Interviewer: An aspartate in a loop between two strands stands out at this site. The target is a Clp ATPase C-terminal domain-containing protein from Actinomycetes, and the binder is an antibody Fv.

Target: MFTDLRSRLAERQMTLEVTEDARRFIAQQGFNPIYGARPLRRLIAREVETRIGRALLAGDARDGAVIQAGYTDGELSVSYQNPE

Starting design: VH: DVQLQESGPSLVKPSQTLSLTCSVTGDSITSRAWSWIRKFPGNRLEYMGYVNRIGNTGYNPSLKSRISITRDTSKNQYYLDLNSVTTEDTATYYCANSPGEYWGQGTLVTVSA VL: DIVLTQSPATLSVTPGNSVSLSCRASQSVFNQLHWYQQKSHESPRLLIKYISERLSGIPSRFSGSGSGTDFTLSINSVETEDFGMYFCQQSQKDPVTFGGGTKLEIK

The predicted pose of the binder on its target:
């Protein structure tokens, strides 16, 4: 799901971690009895990429950062931790 | 404009179930996750749990055997049930989104014989 | 659970002076740290999300900083309407937790 994003982040020495809770939540969102799973999963993946892109543009995440896609408080989250 | 409002009884007897309603206007309850948070006497805040946009829930482990959060999408409401209350459950109860940009006004629930 | 420790518990200040409020996490919360104000008989009001993002309508005298485990809310030139309780909140790991609060009061 995130192979191209991981490659782009690696160019800046950044890693993407996706938590088990985030993986589970994305999988749950992918099922809709009426519309099927694929469009919703792609929409969620794009939202994660958009949030990461905004953090990079804001300059808060620096080269070498760990980027984490998580799931807390009932929502997907994108967080970062800069190297020391 | 998103607005949240809590409603329910202000007094509950020990061992009973505390039941509250949060009414949401200005947004669909299926568009994001919604939570319950309480404030004890002495200004301690406790996150209780959530219902997410597809109706799945997550609860604070400290409450897991006693708490239930449900919703009714046709009424645009979600609910808190807290079973087997004691006087230690006396608090102001809030509904909110995450991170809490929108909060209800809060409702004080006193648990007393 | 991630414990957030706020200090000081009470901060007395004369209006016009500047203050800093501390929030320290028991483990890294990445950038998932938020600040709320709560005045007497009111609901909490989100001031700052994700360490430093001020919400619309929040005066520019409020600012946030920090990283990882050590965070600060700064209020430049405190005004009388700023007195009340201030809480930090982390949303990095469930369950979401709050700090014990700092009471900002008039000196």

How do they meet?

Designer: All structures and binding effects here are computed predictions, not experimental findings. H: and L: mark the antibody's heavy and light chains, numbered sequentially, and unprefixed residues are the target's. That aspartate, D73, hydrogen-bonds with H:Y47 and H:S98, while the light chain lies along the strand from V78 to Q81.

Interviewer: Is the mutant with H:S98N and L:F30Q expected to keep, gain or lose binding?

Designer: Likely to lose it. H:N98 still bonds to D73. But the CDR-L1 phenylalanine covered S79, Y80 and Q81, whereas glutamine holds only S79. L:N31 and L:Q92 lose hydrogen bonds too, suggesting that the ring supports its neighbours.

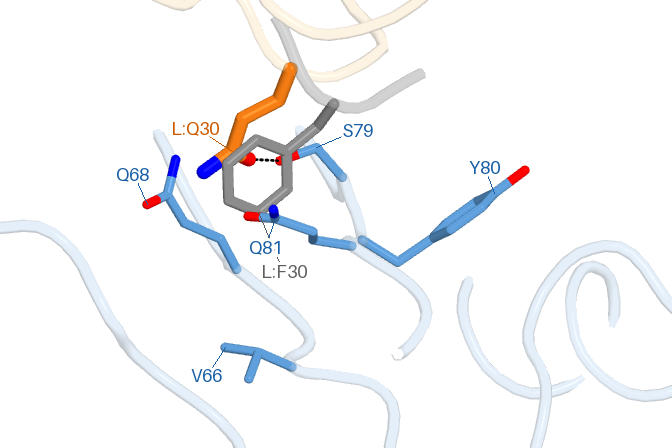
L:F30Q beside target S79, Y80 and Q81, with the old side chain gray, the new one orange and the target blue. Throughout, dashed lines are the polar contacts of just the one model drawn; the description keeps to bonds found in a majority of the models.

Interviewer: Are L:F30I and L:V96R a gain or a loss?

Designer: Seemingly a large loss, with no reliable placement on the target. Isoleucine lacks the flat ring, and arginine may be too long for the spot where L:V96 meets D73, despite its complementary charge. Either could be responsible.

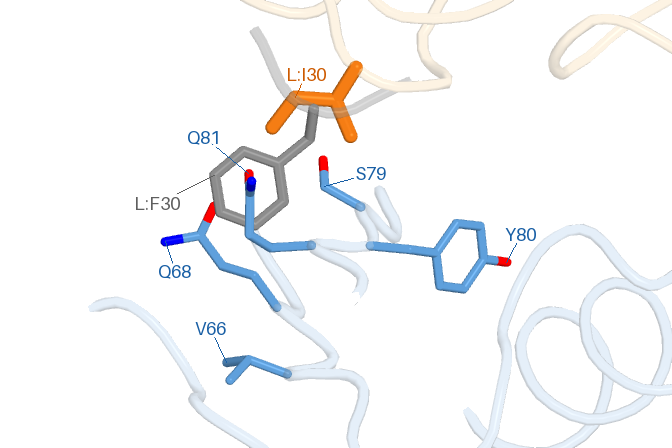
L:F30I with target S79, Y80 and Q81.

Interviewer: Is H:E101G with L:K93Q worth pursuing?

Designer: Yes, it is predicted to bind better and becomes the working design. The contacts don't explain why. Position H:101 in CDR-H3 has no lasting contact either way, and L:93 in CDR-L3 only grazes T72 before and after.

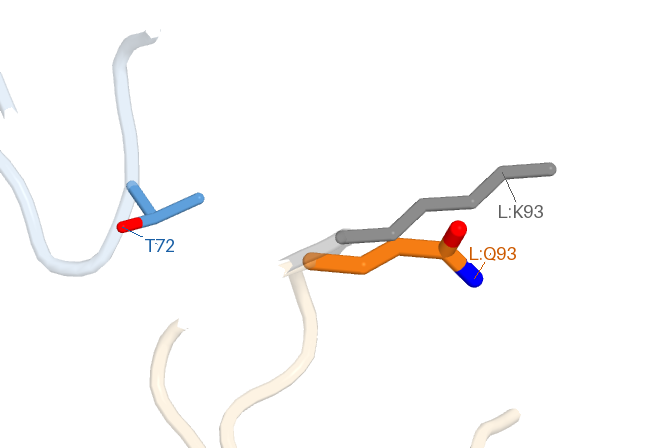
L:K93Q near target T72.

Interviewer: What is expected of H:N52Y with L:Y50W?

Designer: Likely to lose heavily, and the binding mode becomes uncertain. H:N52 in CDR-H2 bonded to Y71 and sat against G74, while L:Y50 in CDR-L2 bonded to R51. Both replacements are bulkier and may disrupt those bonds.

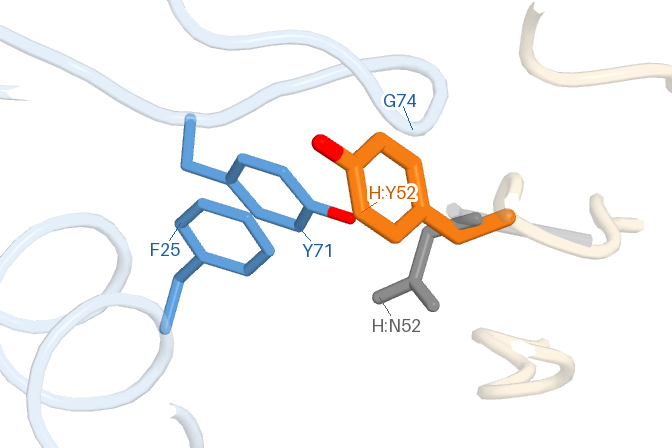
H:N52Y with target F25, Y71 and G74.

Interviewer: H:R32K and H:Y50R: gain or loss?

Designer: Seemingly a severe loss, without a dependable pose. H:R32 only brushed E75, but H:Y50 bonded to Y71 and lay across Y71, D73 and G74. Replacing that ring with a flexible, charged chain is the likelier cause.

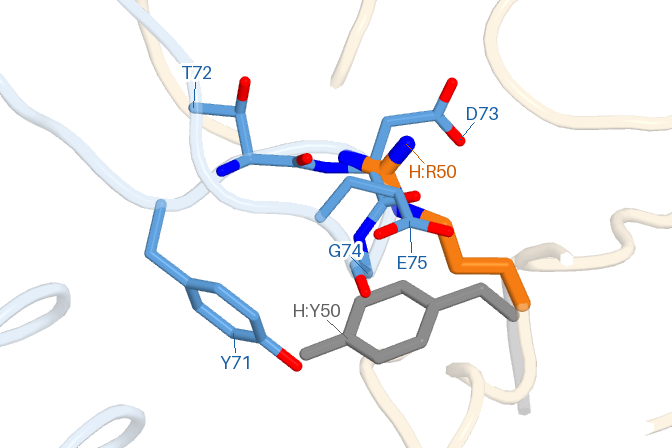
H:Y50R overlaid on the earlier pose, with target Y71, D73 and G74.

Interviewer: Is H:R53L with L:S28G worth taking further?

Designer: Not for binding, which is predicted to stay about the same, so the working design stands. H:53 trades a salt bridge with E75 for hydrophobic contact with F25, which may compensate. H:I54 leaves Q29, and L:28 loses a faint touch on Q81.

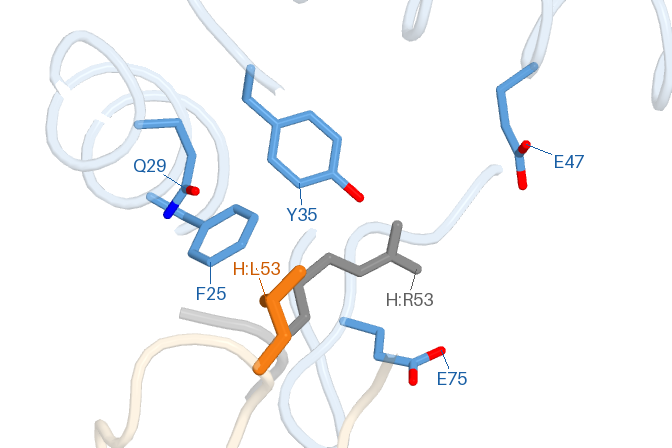
H:R53L with target F25 and E75.

Interviewer: Should H:S35L with L:D94Y keep, gain or lose binding?

Designer: Likely to lose it. L:D94 rested against T72 and bonded to the D73 backbone, whereas tyrosine only skims D21 and T72. H:35 remains marginal to D73, while H:Y47 and H:S98 each lose a bond to it. The added bulk may unsettle this polar cluster.

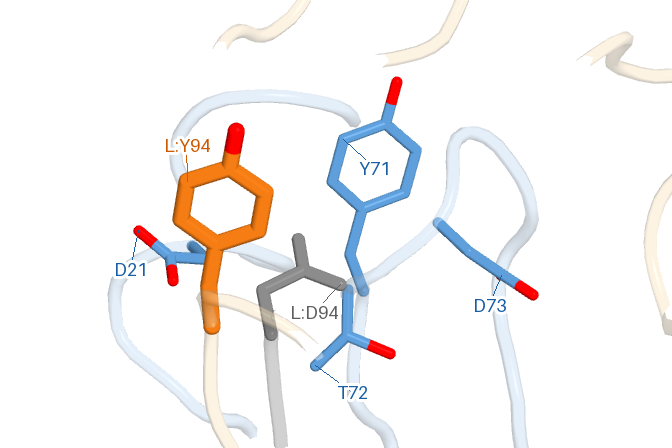
L:D94Y with target D21, T72 and D73.

Interviewer: Which way do H:R53K and L:F30T go?

Designer: Seemingly a loss. Lysine keeps the charge but misses the E75 salt bridge. Threonine hardly reaches the strand the phenylalanine covered, and L:N31 and L:Q92 lose bonds to Y80 and S79, much as they did with L:F30Q.

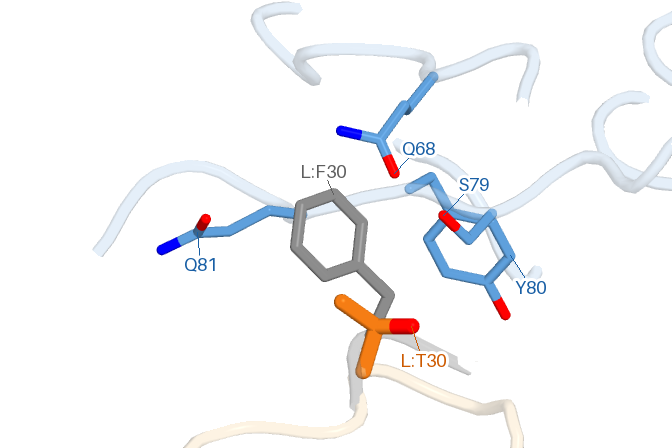
L:F30T with target Q68, S79, Y80 and Q81.

Interviewer: Is H:I54S with H:S98L worth pursuing?

Designer: Yes, predicted binding improves, and this becomes the working design. H:54 gives up Q29, H:98 gives up its bonds to D73, and the H:N56 bond to Q28 and L:V96 contact with D73 disappear. However, H:S35 now bonds to D73 and L:F30 reaches V66. The antibody may settle into a better fit, though neither mutation can be credited alone.

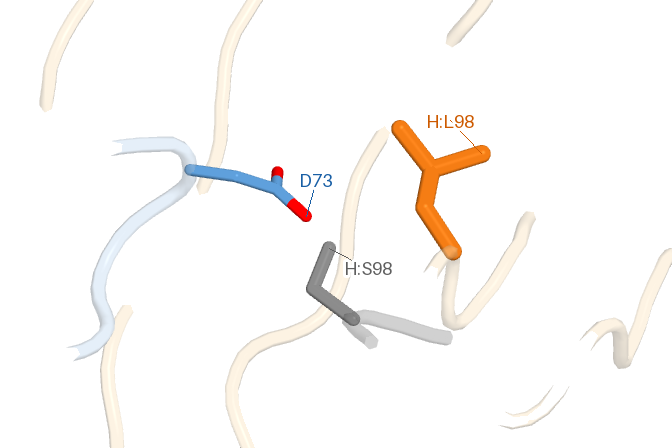
H:S98L near target D73, with the old binder overlaid on the new pose.

Interviewer: What is the expectation for H:Y50G with H:R53N?

Designer: Likely to lose a great deal. Neither new residue keeps a stable contact, so the ring over Y71, D73 and G74 and the E75 salt bridge both go, as does the H:S35 bond to D73. Since H:53 tolerated leucine earlier, I suspect mainly the missing ring.

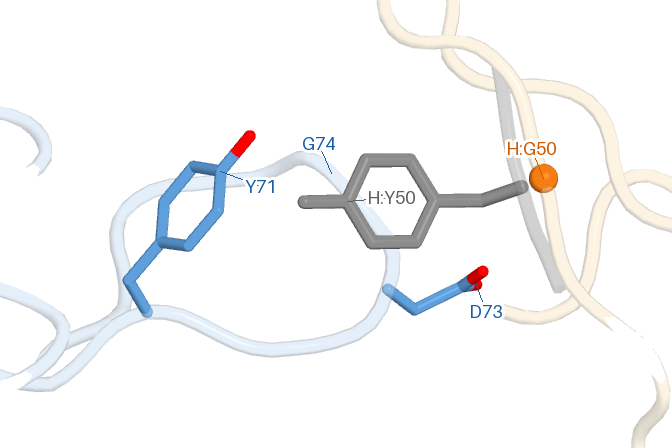
H:Y50G with target Y71, D73 and G74.

Interviewer: Are H:A33L and L:Q93M a gain or a loss?

Designer: Seemingly a major loss. H:A33 in CDR-H1 nestled against G74 and E75, its backbone bonded to E75. Leucine meets D73 instead, which loses its bonds to H:S35 and H:Y47 and ends up near the like-charged L:D94. L:93 still just grazes T72, so leucine probably displaces the loop.

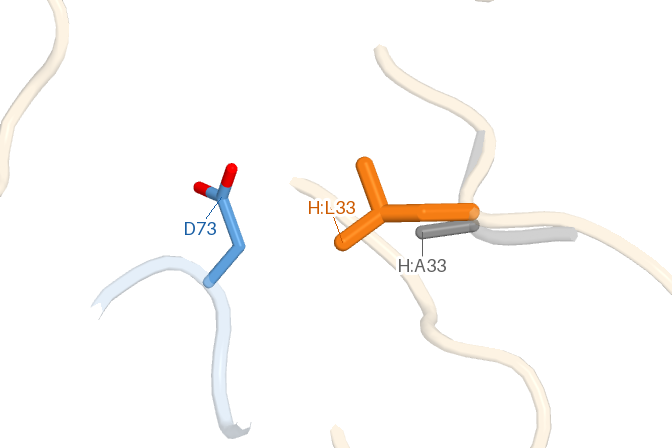
H:A33L near target D73, with the old binder overlaid on the new pose.

Interviewer: Is H:S35Y with L:N31L worth pursuing?

Designer: No, predicted binding is far worse, and no convincing complex emerges. Tyrosine may not fit where serine bonded to D73. L:N31 lay against S79 and Y80 and bonded to the Y80 backbone, and a leucine side chain cannot hydrogen-bond.

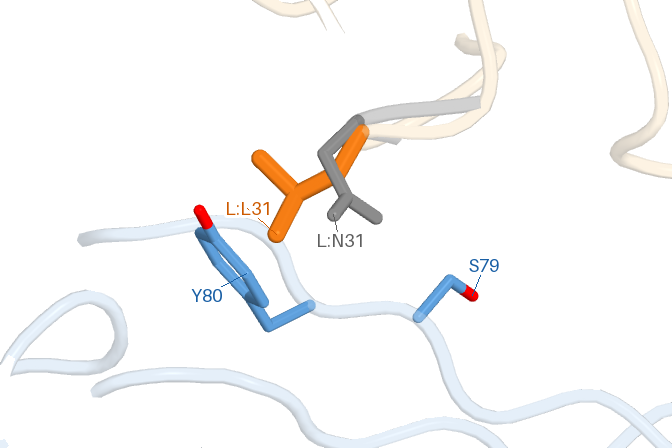
L:N31L overlaid on the earlier pose, with target S79 and Y80.

Interviewer: Would L:F30L with L:N31G keep, gain or lose binding?

Designer: Likely to lose it sharply, with no trustworthy pose. The mutations remove both the ring spanning V66 to Q81 and the asparagine beside Y80. Glycine may also loosen the backbone that paired with Y80.

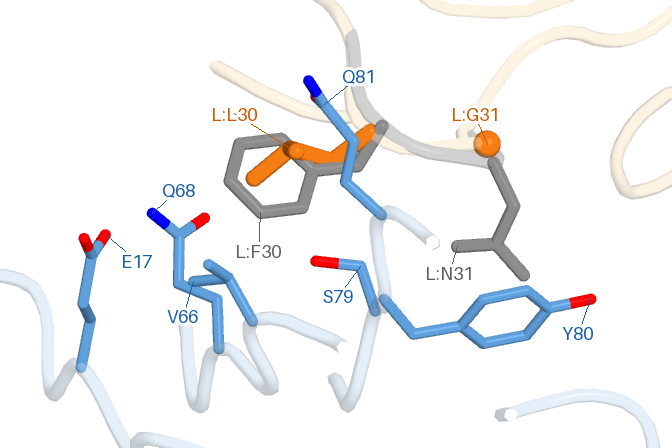
L:F30L and L:N31G overlaid on the earlier pose, with target V66, S79, Y80 and Q81.

Interviewer: How do you read H:N52Y with L:F30H?

Designer: Seemingly a large loss, again without a settled placement. Both mutants containing H:N52Y end this way, hinting that tyrosine crowds Y71 and G74. Histidine, smaller and more polar than phenylalanine, may also cover the strand poorly.

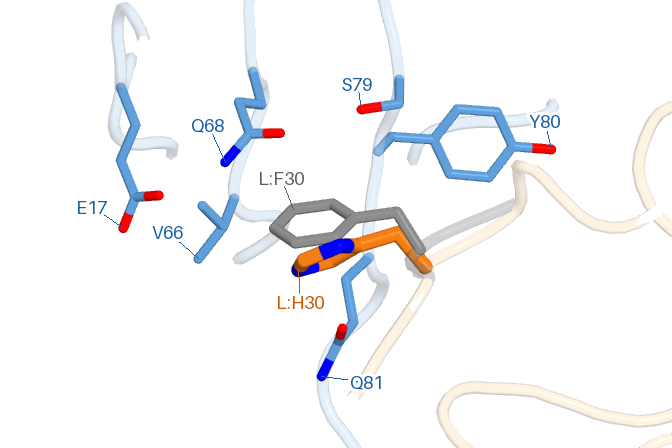
L:F30H overlaid on the earlier pose, with target V66, Q68, S79, Y80 and Q81.

Interviewer: Does H:S35N with L:F30L merit pursuit?

Designer: No, it is predicted to bind worse. H:N35 preserves the D73 bond, but L:L30 lets go of V66 and Y80. The L:S28 bond to Q81 and the L:N31 backbone pairing with Y80 vanish too. L:F30L retains a pose here, so L:N31G probably contributed to the earlier, larger drop.

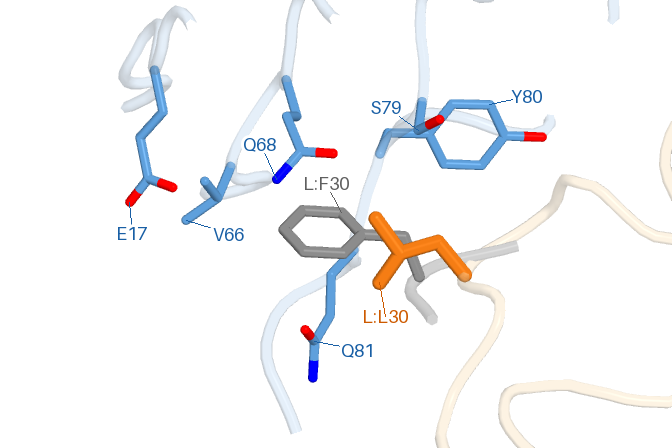
L:F30L with target V66, Q68, S79, Y80 and Q81.

Interviewer: What should H:S35H with H:Y50I do to binding?

Designer: Likely to weaken it greatly, leaving the pose unresolved. Histidine may crowd D73 where serine fitted, and branched isoleucine is a poor substitute for the flat tyrosine over Y71 and G74. Their effects can't be separated.

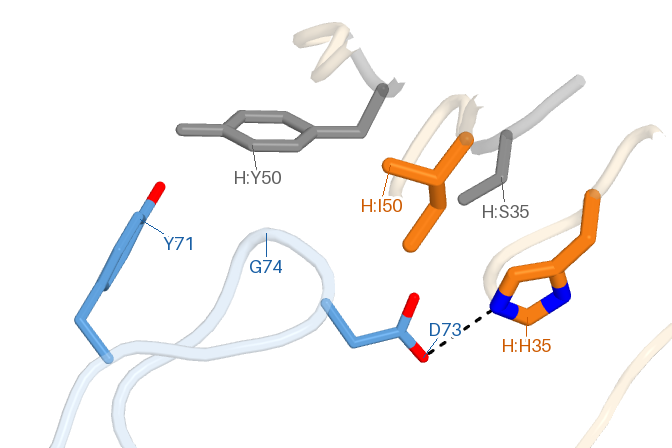
H:Y50I and H:S35H with target Y71, D73 and G74.

Interviewer: L:F30W with L:Q92G: gain or loss?

Designer: Seemingly a loss. Tryptophan covers the same residues as phenylalanine, but glycine forfeits the bonds to Q68 and S79. L:Q32 gains a bond to S79, yet the L:S28 bond to Q81 and the L:N31 backbone pairing go. Keeping the aromatic footprint appears insufficient without the surrounding hydrogen bonds.

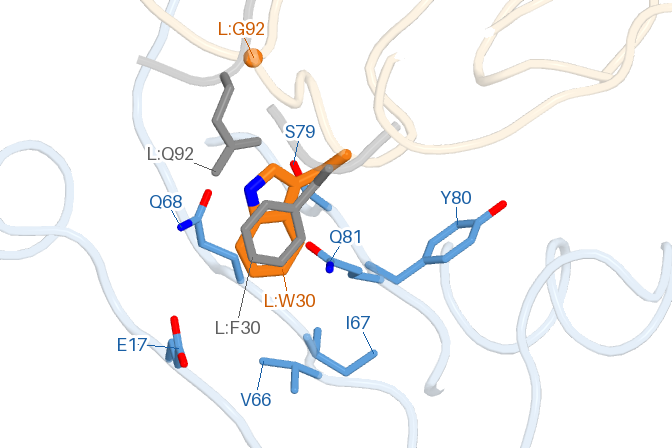
L:F30W and L:Q92G with target V66, Q68, S79, Y80 and Q81.

Interviewer: Which design comes out best?

Designer: The one carrying H:I54S, H:S98L, H:E101G and L:K93Q. It is predicted to bind far better than the start, with moderate confidence in its interface.

Final design: VH: DVQLQESGPSLVKPSQTLSLTCSVTGDSITSRAWSWIRKFPGNRLEYMGYVNRSGNTGYNPSLKSRISITRDTSKNQYYLDLNSVTTEDTATYYCANLPGGYWGQGTLVTVSA VL: DIVLTQSPATLSVTPGNSVSLSCRASQSVFNQLHWYQQKSHESPRLLIKYISERLSGIPSRFSGSGSGTDFTLSINSVETEDFGMYFCQQSQQDPVTFGGGTKLEIK

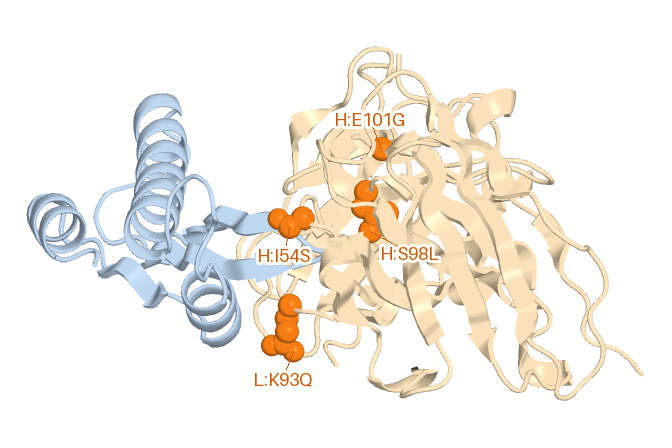
The final complex, with the target pale blue, the binder pale orange and side chains that differ from the start as orange spheres.

Interviewer: What does this target want from a binder?

Designer: The predictions favor a close fit on two patches, though paired mutations make each preference an inference. Around the loop from Y71 to E75, they favor hydrogen-bond donors for D73 at H:S35 and H:Y47, a small H:A33, the flat ring of H:Y50, and compact polar residues at H:N52 and L:D94. H:53 can use arginine against E75 or, apparently, leucine against F25, and H:98 need not bond to D73.

Along the strands, they favor phenylalanine at L:30, with L:N31 and L:Q32 bonding to the target backbone and L:Q92 to Q68 and S79. They disfavor bulky residues at H:33, H:35, H:52 and L:94, losing the rings at H:50 and L:30, and stripping the polar side chains from L:31 and L:92.